# A minibinder against ClpS

The target is the ATP-dependent Clp protease adapter protein ClpS from Planctomycetota.

Target sequence: MESGPTPRRRATTKPEDVAPKRQPPYAVVLFNDDEHSFLYVVETLMKVFGYPLEKSYALTLQVHNDGKGIVWSGVREVAELKRDQIRSAGPDFYGPNKVDFPLRVTIEPLPG

Starting binder: GNFHSEKESKEKIRGYIKEDVKKAKKRLKELKEEGKIEFAEEEEKKLKELEKRFKKSDDLEELEDILLETMYIVEVAEKQ

Modelled complex:
Amino acid sequence: MESGPTPRRRATTKPEDVAPKRQPPYAVVLFNDDEHSFLYVVETLMKVFGYPLEKSYALTLQVHNDGKGIVWSGVREVAELKRDQIRSAGPDFYGPNKVDFPLRVTIEPLPG
Amino acid sequence: GNFHSEKESKEKIRGYIKEDVKKAKKRLKELKEEGKIEFAEEEEKKLKELEKRFKKSDDLEELEDILLETMYIVEVAEKQ
Repeated sequence: MESGPTPRRRATTKPEDVAPKRQPPYAVVLFNDDEHSFLYVVETLMKVFGYPLEKSYALTLQVHNDGKGIVWSGVREVAELKRDQIRSAGPDFYGPNKVDFPLRVTIEPLPG
Repeated sequence: GNFHSEKESKEKIRGYIKEDVKKAKKRLKELKEEGKIEFAEEEEKKLKELEKRFKKSDDLEELEDILLETMYIVEVAEKQ
């Protein structure tokens, strides 16, 4: 069995050597488009966020009516994960043609 | 969102069901005018049964199921 030296993860600096960075909350912003179905968006929000149907419907309606909407907010790293999960939800098969490109979603810092 | 009472959630879901039924009926009427009569009449039968269930139900899970079914009917009708 071959084993080379495994590089050690560099030990972190001491806490006083790295000042904690305070980050603002980040919004996950979903944009309306004319290609993905309403039902696909509702189901995506339920899957990614665990939202009940009523909330997911309301958010989807807001995105549809306003052109975009905040679907989640919180710490940046989780917002990045949620954005990526939305983009990875898979194809939309509800229409006559499959839509296999992702929903348009961004993250944005919320004002402090 | 904040927590909603179950009563408030049911009220919102009932509103969404009514909106979906209205949209579906409008679109199915248009489909009949376009000559897609058999499809439209089959979907209207499904809507009528959903409306009967809707009027009789005060169960959150049943109302959620009805809402999902009305959303599906709207989607397939709009994609015709």

All structures and binding outcomes here are computed predictions rather than measurements.

## Binder helix 1

The first design, Ser5→Glu, is predicted to bind better than the starting binder and becomes the parent. Neither side chain makes steady contact with the target, so the effect is presumably indirect. Elsewhere, binder Glu75 gains a hydrogen bond to the backbone of target Leu39, while binder Tyr16 loses contact with target Ala58.

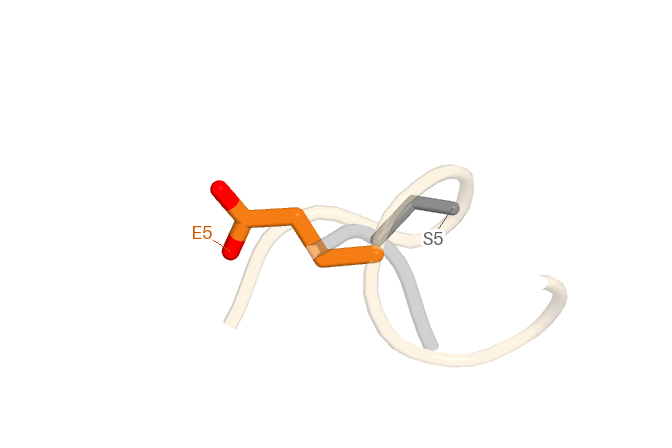
Ser5→Glu, with the old side chain gray and the new one orange; target residues, blue in these views, are too distant to appear. Here and below, any dashes link polar atoms that lie close in one sampled model; some don't hold up in repeat predictions, and the text doesn't count them.

For Asp20→Asn, predicted binding is much lower. The amide keeps the hydrogen bond to target Tyr57, but binder Leu67 leaves target Leu53 and Glu75 loses its new bond. Since the local hydrogen bond survives, the missing negative charge may be what matters.

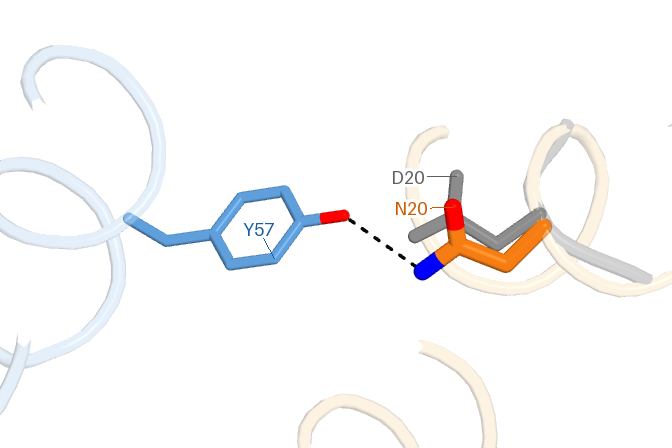
Asp20→Asn beside target Tyr57, with the parent overlaid on the new pose.

## Around target Phe38, Leu53 and Glu54

With Glu75→Phe in helix 3, binding is expected to fall far below the parent's. The glutamate lies against target Ser37 and Leu39 and hydrogen-bonds to the backbone of Phe38 and Leu39. Phenylalanine touches target Ser37 and Gly95 but cannot accept those bonds, which likely explains the loss. Binder Tyr72 also loses target Leu39.

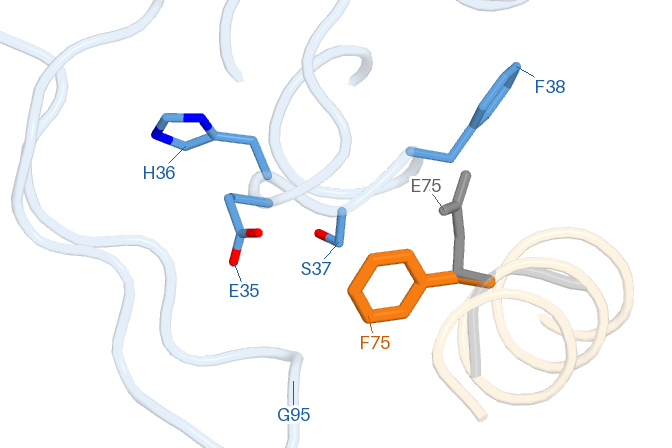
Glu75→Phe near target Ser37, Phe38 and Gly95, with the parent overlaid on the new pose.

Glu64→Met, also in helix 3, is a probable large impairment. Methionine keeps the glutamate's contact with target Leu53 and adds Glu54, but the binder docks differently. A hydrophobic side chain beside a leucine looks reasonable, yet the carboxylate may help set the binder's orientation.

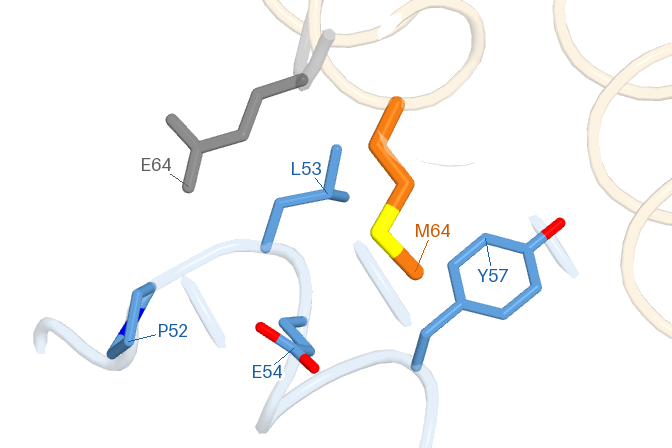
Glu64→Met near target Leu53, Glu54 and Tyr57.

With Lys12→Tyr in helix 1, the binder is modelled to bind much more loosely. Lysine rests against target Glu54 and forms a salt bridge with it. Tyrosine keeps the packing but makes no polar bond, apparently a poor trade beside a carboxylate.

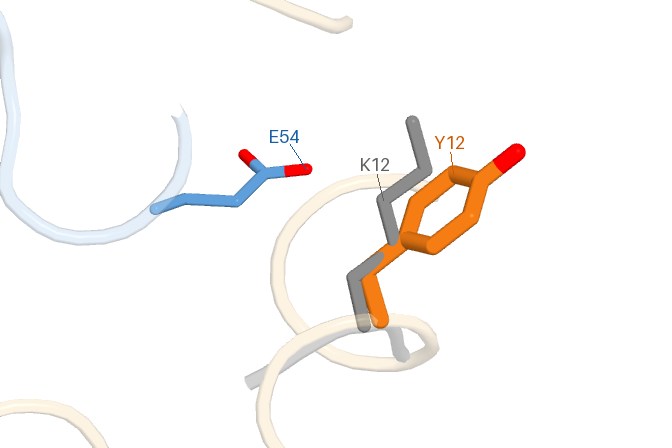
Lys12→Tyr beside target Glu54.

Introducing Glu64→Ala severely impairs predicted binding. Alanine removes both the charge and most of the side chain that meets target Leu53. The complex cannot be modelled reliably, so the two effects are hard to separate.

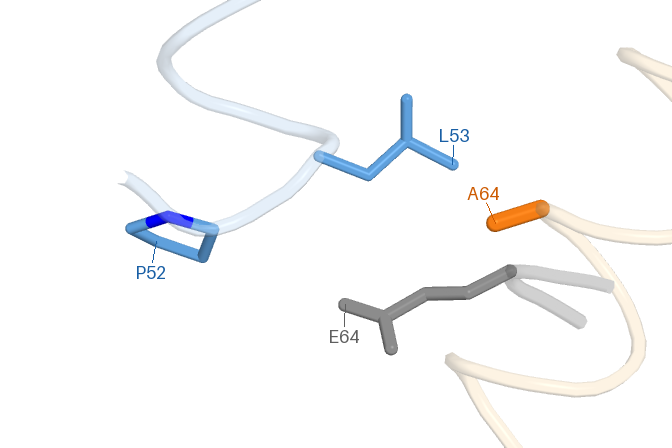
Glu64→Ala on the parent's pose, near target Pro52 and Leu53.

Glu75→Lys brings a steep decline in predicted affinity, and the binder's placement becomes uncertain. Backbone NH groups, the likely partners at target Phe38 and Leu39, need an acceptor, whereas lysine offers a positively charged donor.

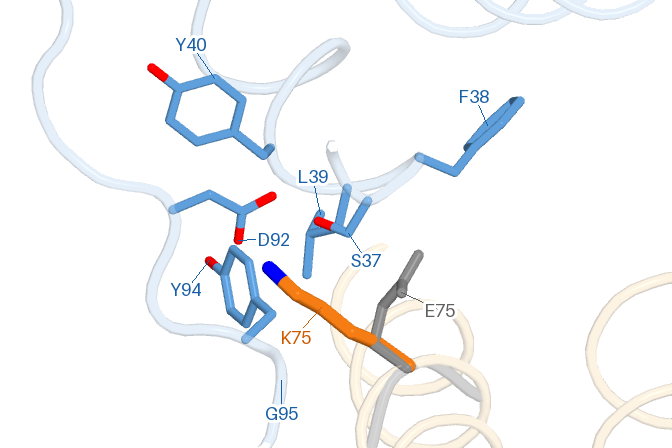
Glu75→Lys on the parent's pose, near target Ser37, Phe38 and Leu39.

For Glu75→Tyr together with Lys79→Asn, computed binding is far lower, with no dependable pose. The pair removes the backbone-binding carboxylate and shortens the side chain lying against target Gly95 and Pro96. The other results at position 75 suggest that losing the glutamate is enough, leaving the effect of Asn79 unknown.

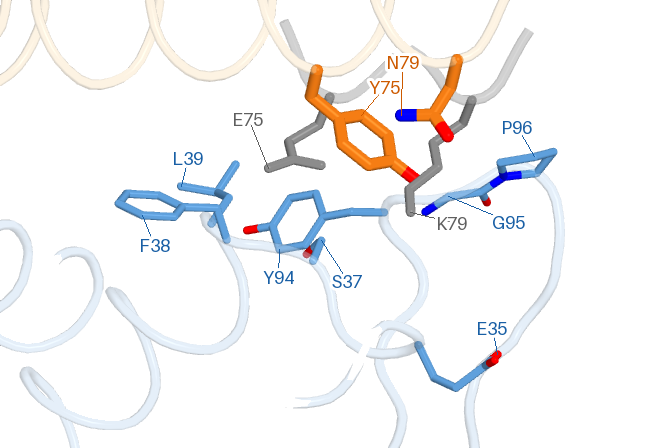
Glu75→Tyr and Lys79→Asn near target Ser37, Phe38, Leu39, Gly95 and Pro96.

## Target Tyr57 and its neighbors

Tyr16→Asp in helix 1 is expected to reduce binding sharply, and no trustworthy arrangement emerges. In the parent, the tyrosine packs against target Tyr57. A short, charged aspartate probably cannot replace that broad aromatic surface, and it would put negative charge near target Glu54.

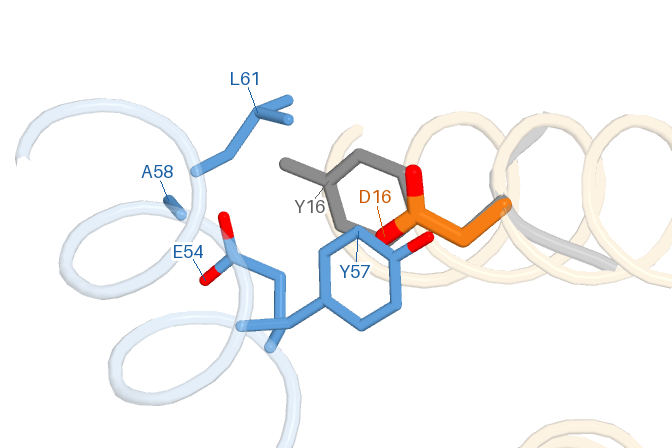
Tyr16→Asp on the parent's pose, near target Glu54, Tyr57 and Ala58.

Leu68→Met combined with Met71→Lys is a probable major setback, again without a reliable pose. Both sit in helix 3, where Leu68 touches target Leu53 and Met71 nestles among target Phe38, Leu39, Val42 and Tyr57. Burying a charge in that hydrophobic patch is the likelier problem, although neither mutation is tested alone.

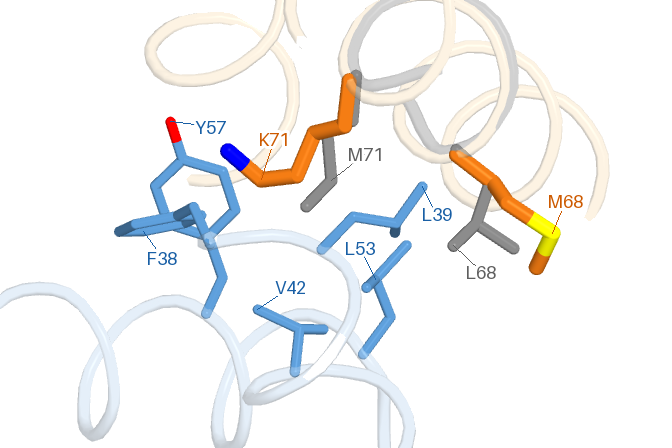
Leu68→Met and Met71→Lys on the parent's pose, near target Phe38, Leu39, Val42, Leu53 and Tyr57.

With Asp20→Trp, the binder is predicted to hold the target far more loosely. Tryptophan still hydrogen-bonds to target Tyr57 and adds packing against it and Phe38, while binder Ile13 reaches target Leu53. However, binder Leu67, Met71 and Glu75 lose packing against target Tyr57, Val42 and Leu39, respectively. The bulky ring may disturb helix 3, and, like asparagine, it lacks the negative charge.

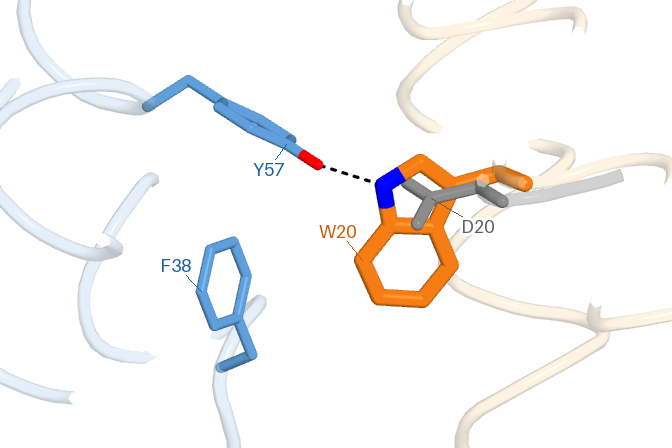
Asp20→Trp beside target Phe38 and Tyr57.

Introducing Ile13→Arg in helix 1 greatly weakens modelled binding and leaves the docking unresolved. Isoleucine packs against target Glu54, so arginine might seem a natural charge partner. Perhaps the space suits only a compact, nonpolar side chain.

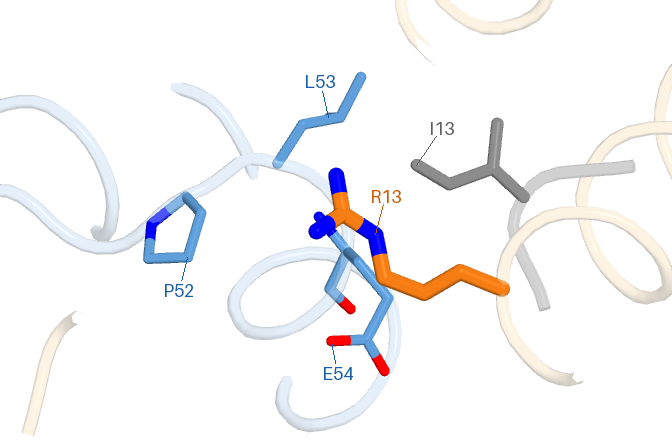
Ile13→Arg on the parent's pose, near target Pro52, Leu53 and Glu54.

Met71→Asn gives a decline in predicted affinity, though a less drastic one. Asparagine still touches target Leu39 and Tyr57, and hydrogen-bonds to the latter, but no longer reaches Phe38 or Val42. Binder Leu67 also loses target Leu53. The new polar bond apparently does not repay the lost hydrophobic packing.

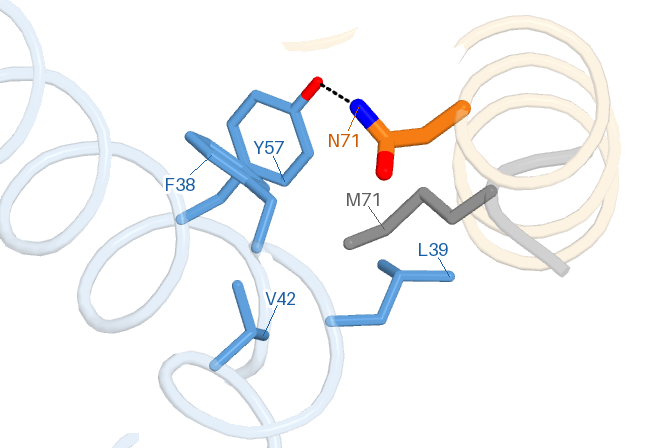
Met71→Asn among target Phe38, Leu39, Val42 and Tyr57.

For Glu64→Val, expected binding is much lower, and no convincing pose is found. Valine is short, branched and less suited to a helix than glutamate. With methionine and alanine also faring badly, a nonpolar contact with target Leu53 seems insufficient here.

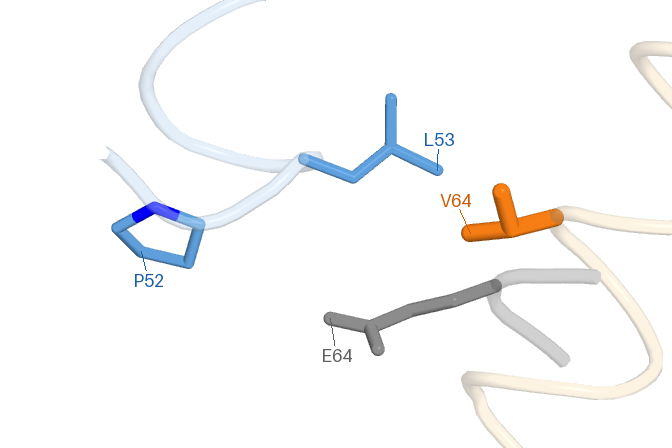
Glu64→Val on the parent's pose, near target Pro52 and Leu53.

With Asp20→Glu and Glu43→Asn together, binding is expected to increase, and this design becomes the parent. Glu20 keeps the charge and the hydrogen bond to target Tyr57, and its longer side chain also packs against that residue. Position 43, in helix 2, has no steady target contact before or after. The added packing is a plausible explanation, but neither mutation can take the credit alone.

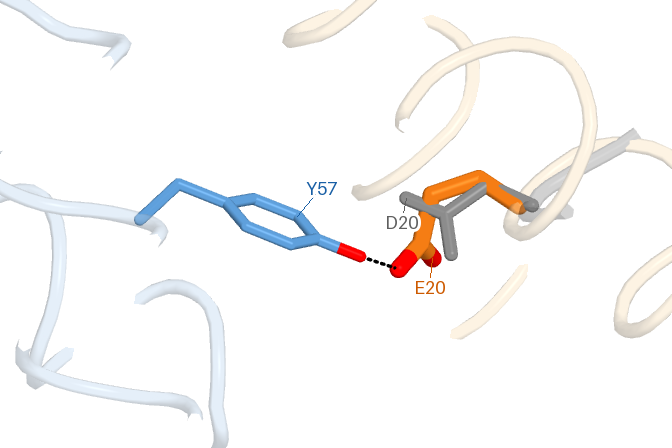
Asp20→Glu beside target Tyr57.

## The binder's periphery and target Leu53 and Glu54

Lys10→Met with Glu51→Ile is a probable wash, so the parent stays. These positions, in helices 1 and 2, make no lasting target contact in either form, which may be why exchanging charges for hydrophobic side chains matters little.

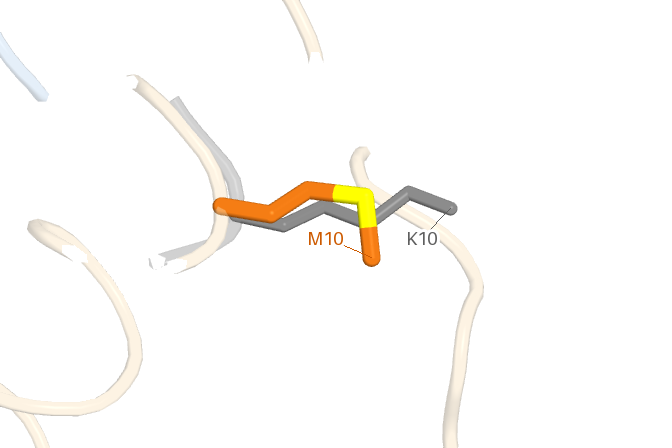
Lys10→Met, with no target residue near enough to draw.

With Lys10→Met and Glu64→Ala, the binder is modelled to bind much more loosely. Met10 stays clear of the target, and Ala64 only grazes target Leu53. Binder Lys12 loses its salt bridge to target Glu54, although binder Ser9 gains a hydrogen bond there. Ala64 is the likely cause, given its effect alone in the earlier parent.

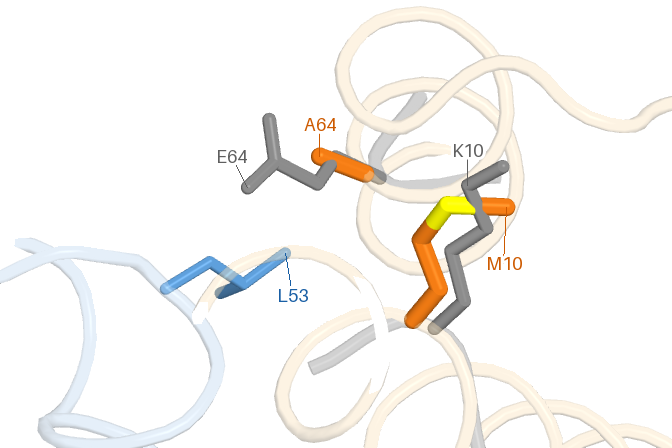
Glu64→Ala and Lys10→Met, with target Leu53 shown.

Introducing Lys12→His has essentially no effect on predicted binding, and the parent keeps its lysine. Histidine still packs against target Glu54 and replaces the salt bridge with a hydrogen bond, while binder Ser9 adds another. Compared with the tyrosine result, this suggests that a polar bond to Glu54 matters more than a full charge.

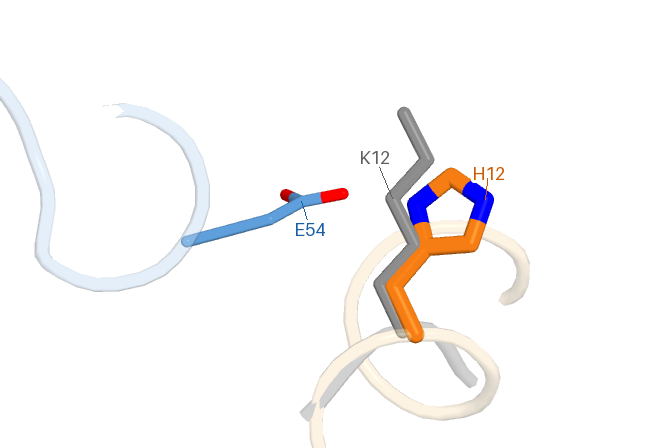
Lys12→His beside target Glu54.

## The whole interface

The best design carries Ser5→Glu, Asp20→Glu and Glu43→Asn. Its interface is modelled with confidence, and it is predicted to bind far better than the starting binder.

Final binder: GNFHEEKESKEKIRGYIKEEVKKAKKRLKELKEEGKIEFAEENEKKLKELEKRFKKSDDLEELEDILLETMYIVEVAEKQ

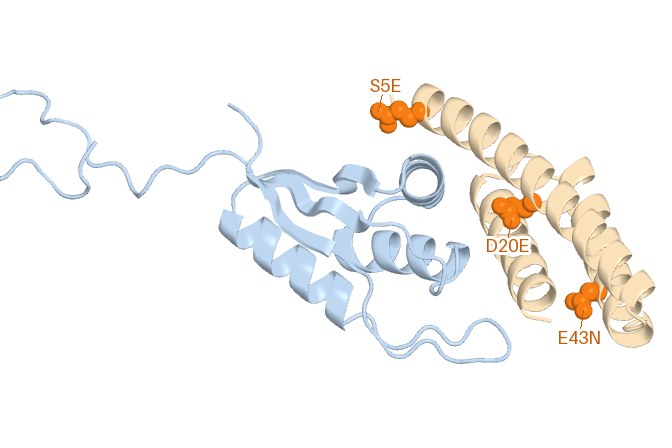
The final complex, with the target pale blue, the binder pale orange and the mutated side chains as orange spheres.

The predictions favor a hydrophobic center with polar contacts around it. Binder Met71 covers target Phe38, Leu39, Val42 and Tyr57, flanked by Leu67 and Leu68 against target Leu53. Binder Tyr72 and Lys79 extend the contact to the target's Tyr94–Pro96 loop, though neither is tested alone.

Target Tyr57 appears to want an aromatic neighbor at binder position 16 and an acidic hydrogen-bond partner at 20. Target Glu54 is best met by lysine or histidine at 12, with compact isoleucine at 13. Glutamate is favored at 75, where it bonds to the backbone of target Phe38 and Leu39, and at 64, although its contacts there do not fully explain why.

The changes to avoid are removing the acid at 20, 64 or 75, placing a polar or charged residue at 71, introducing charge at 13 or 16, and giving up the polar bond at 12. Extra hydrophobic contact does not improve predicted binding here when it costs one of those carboxylates.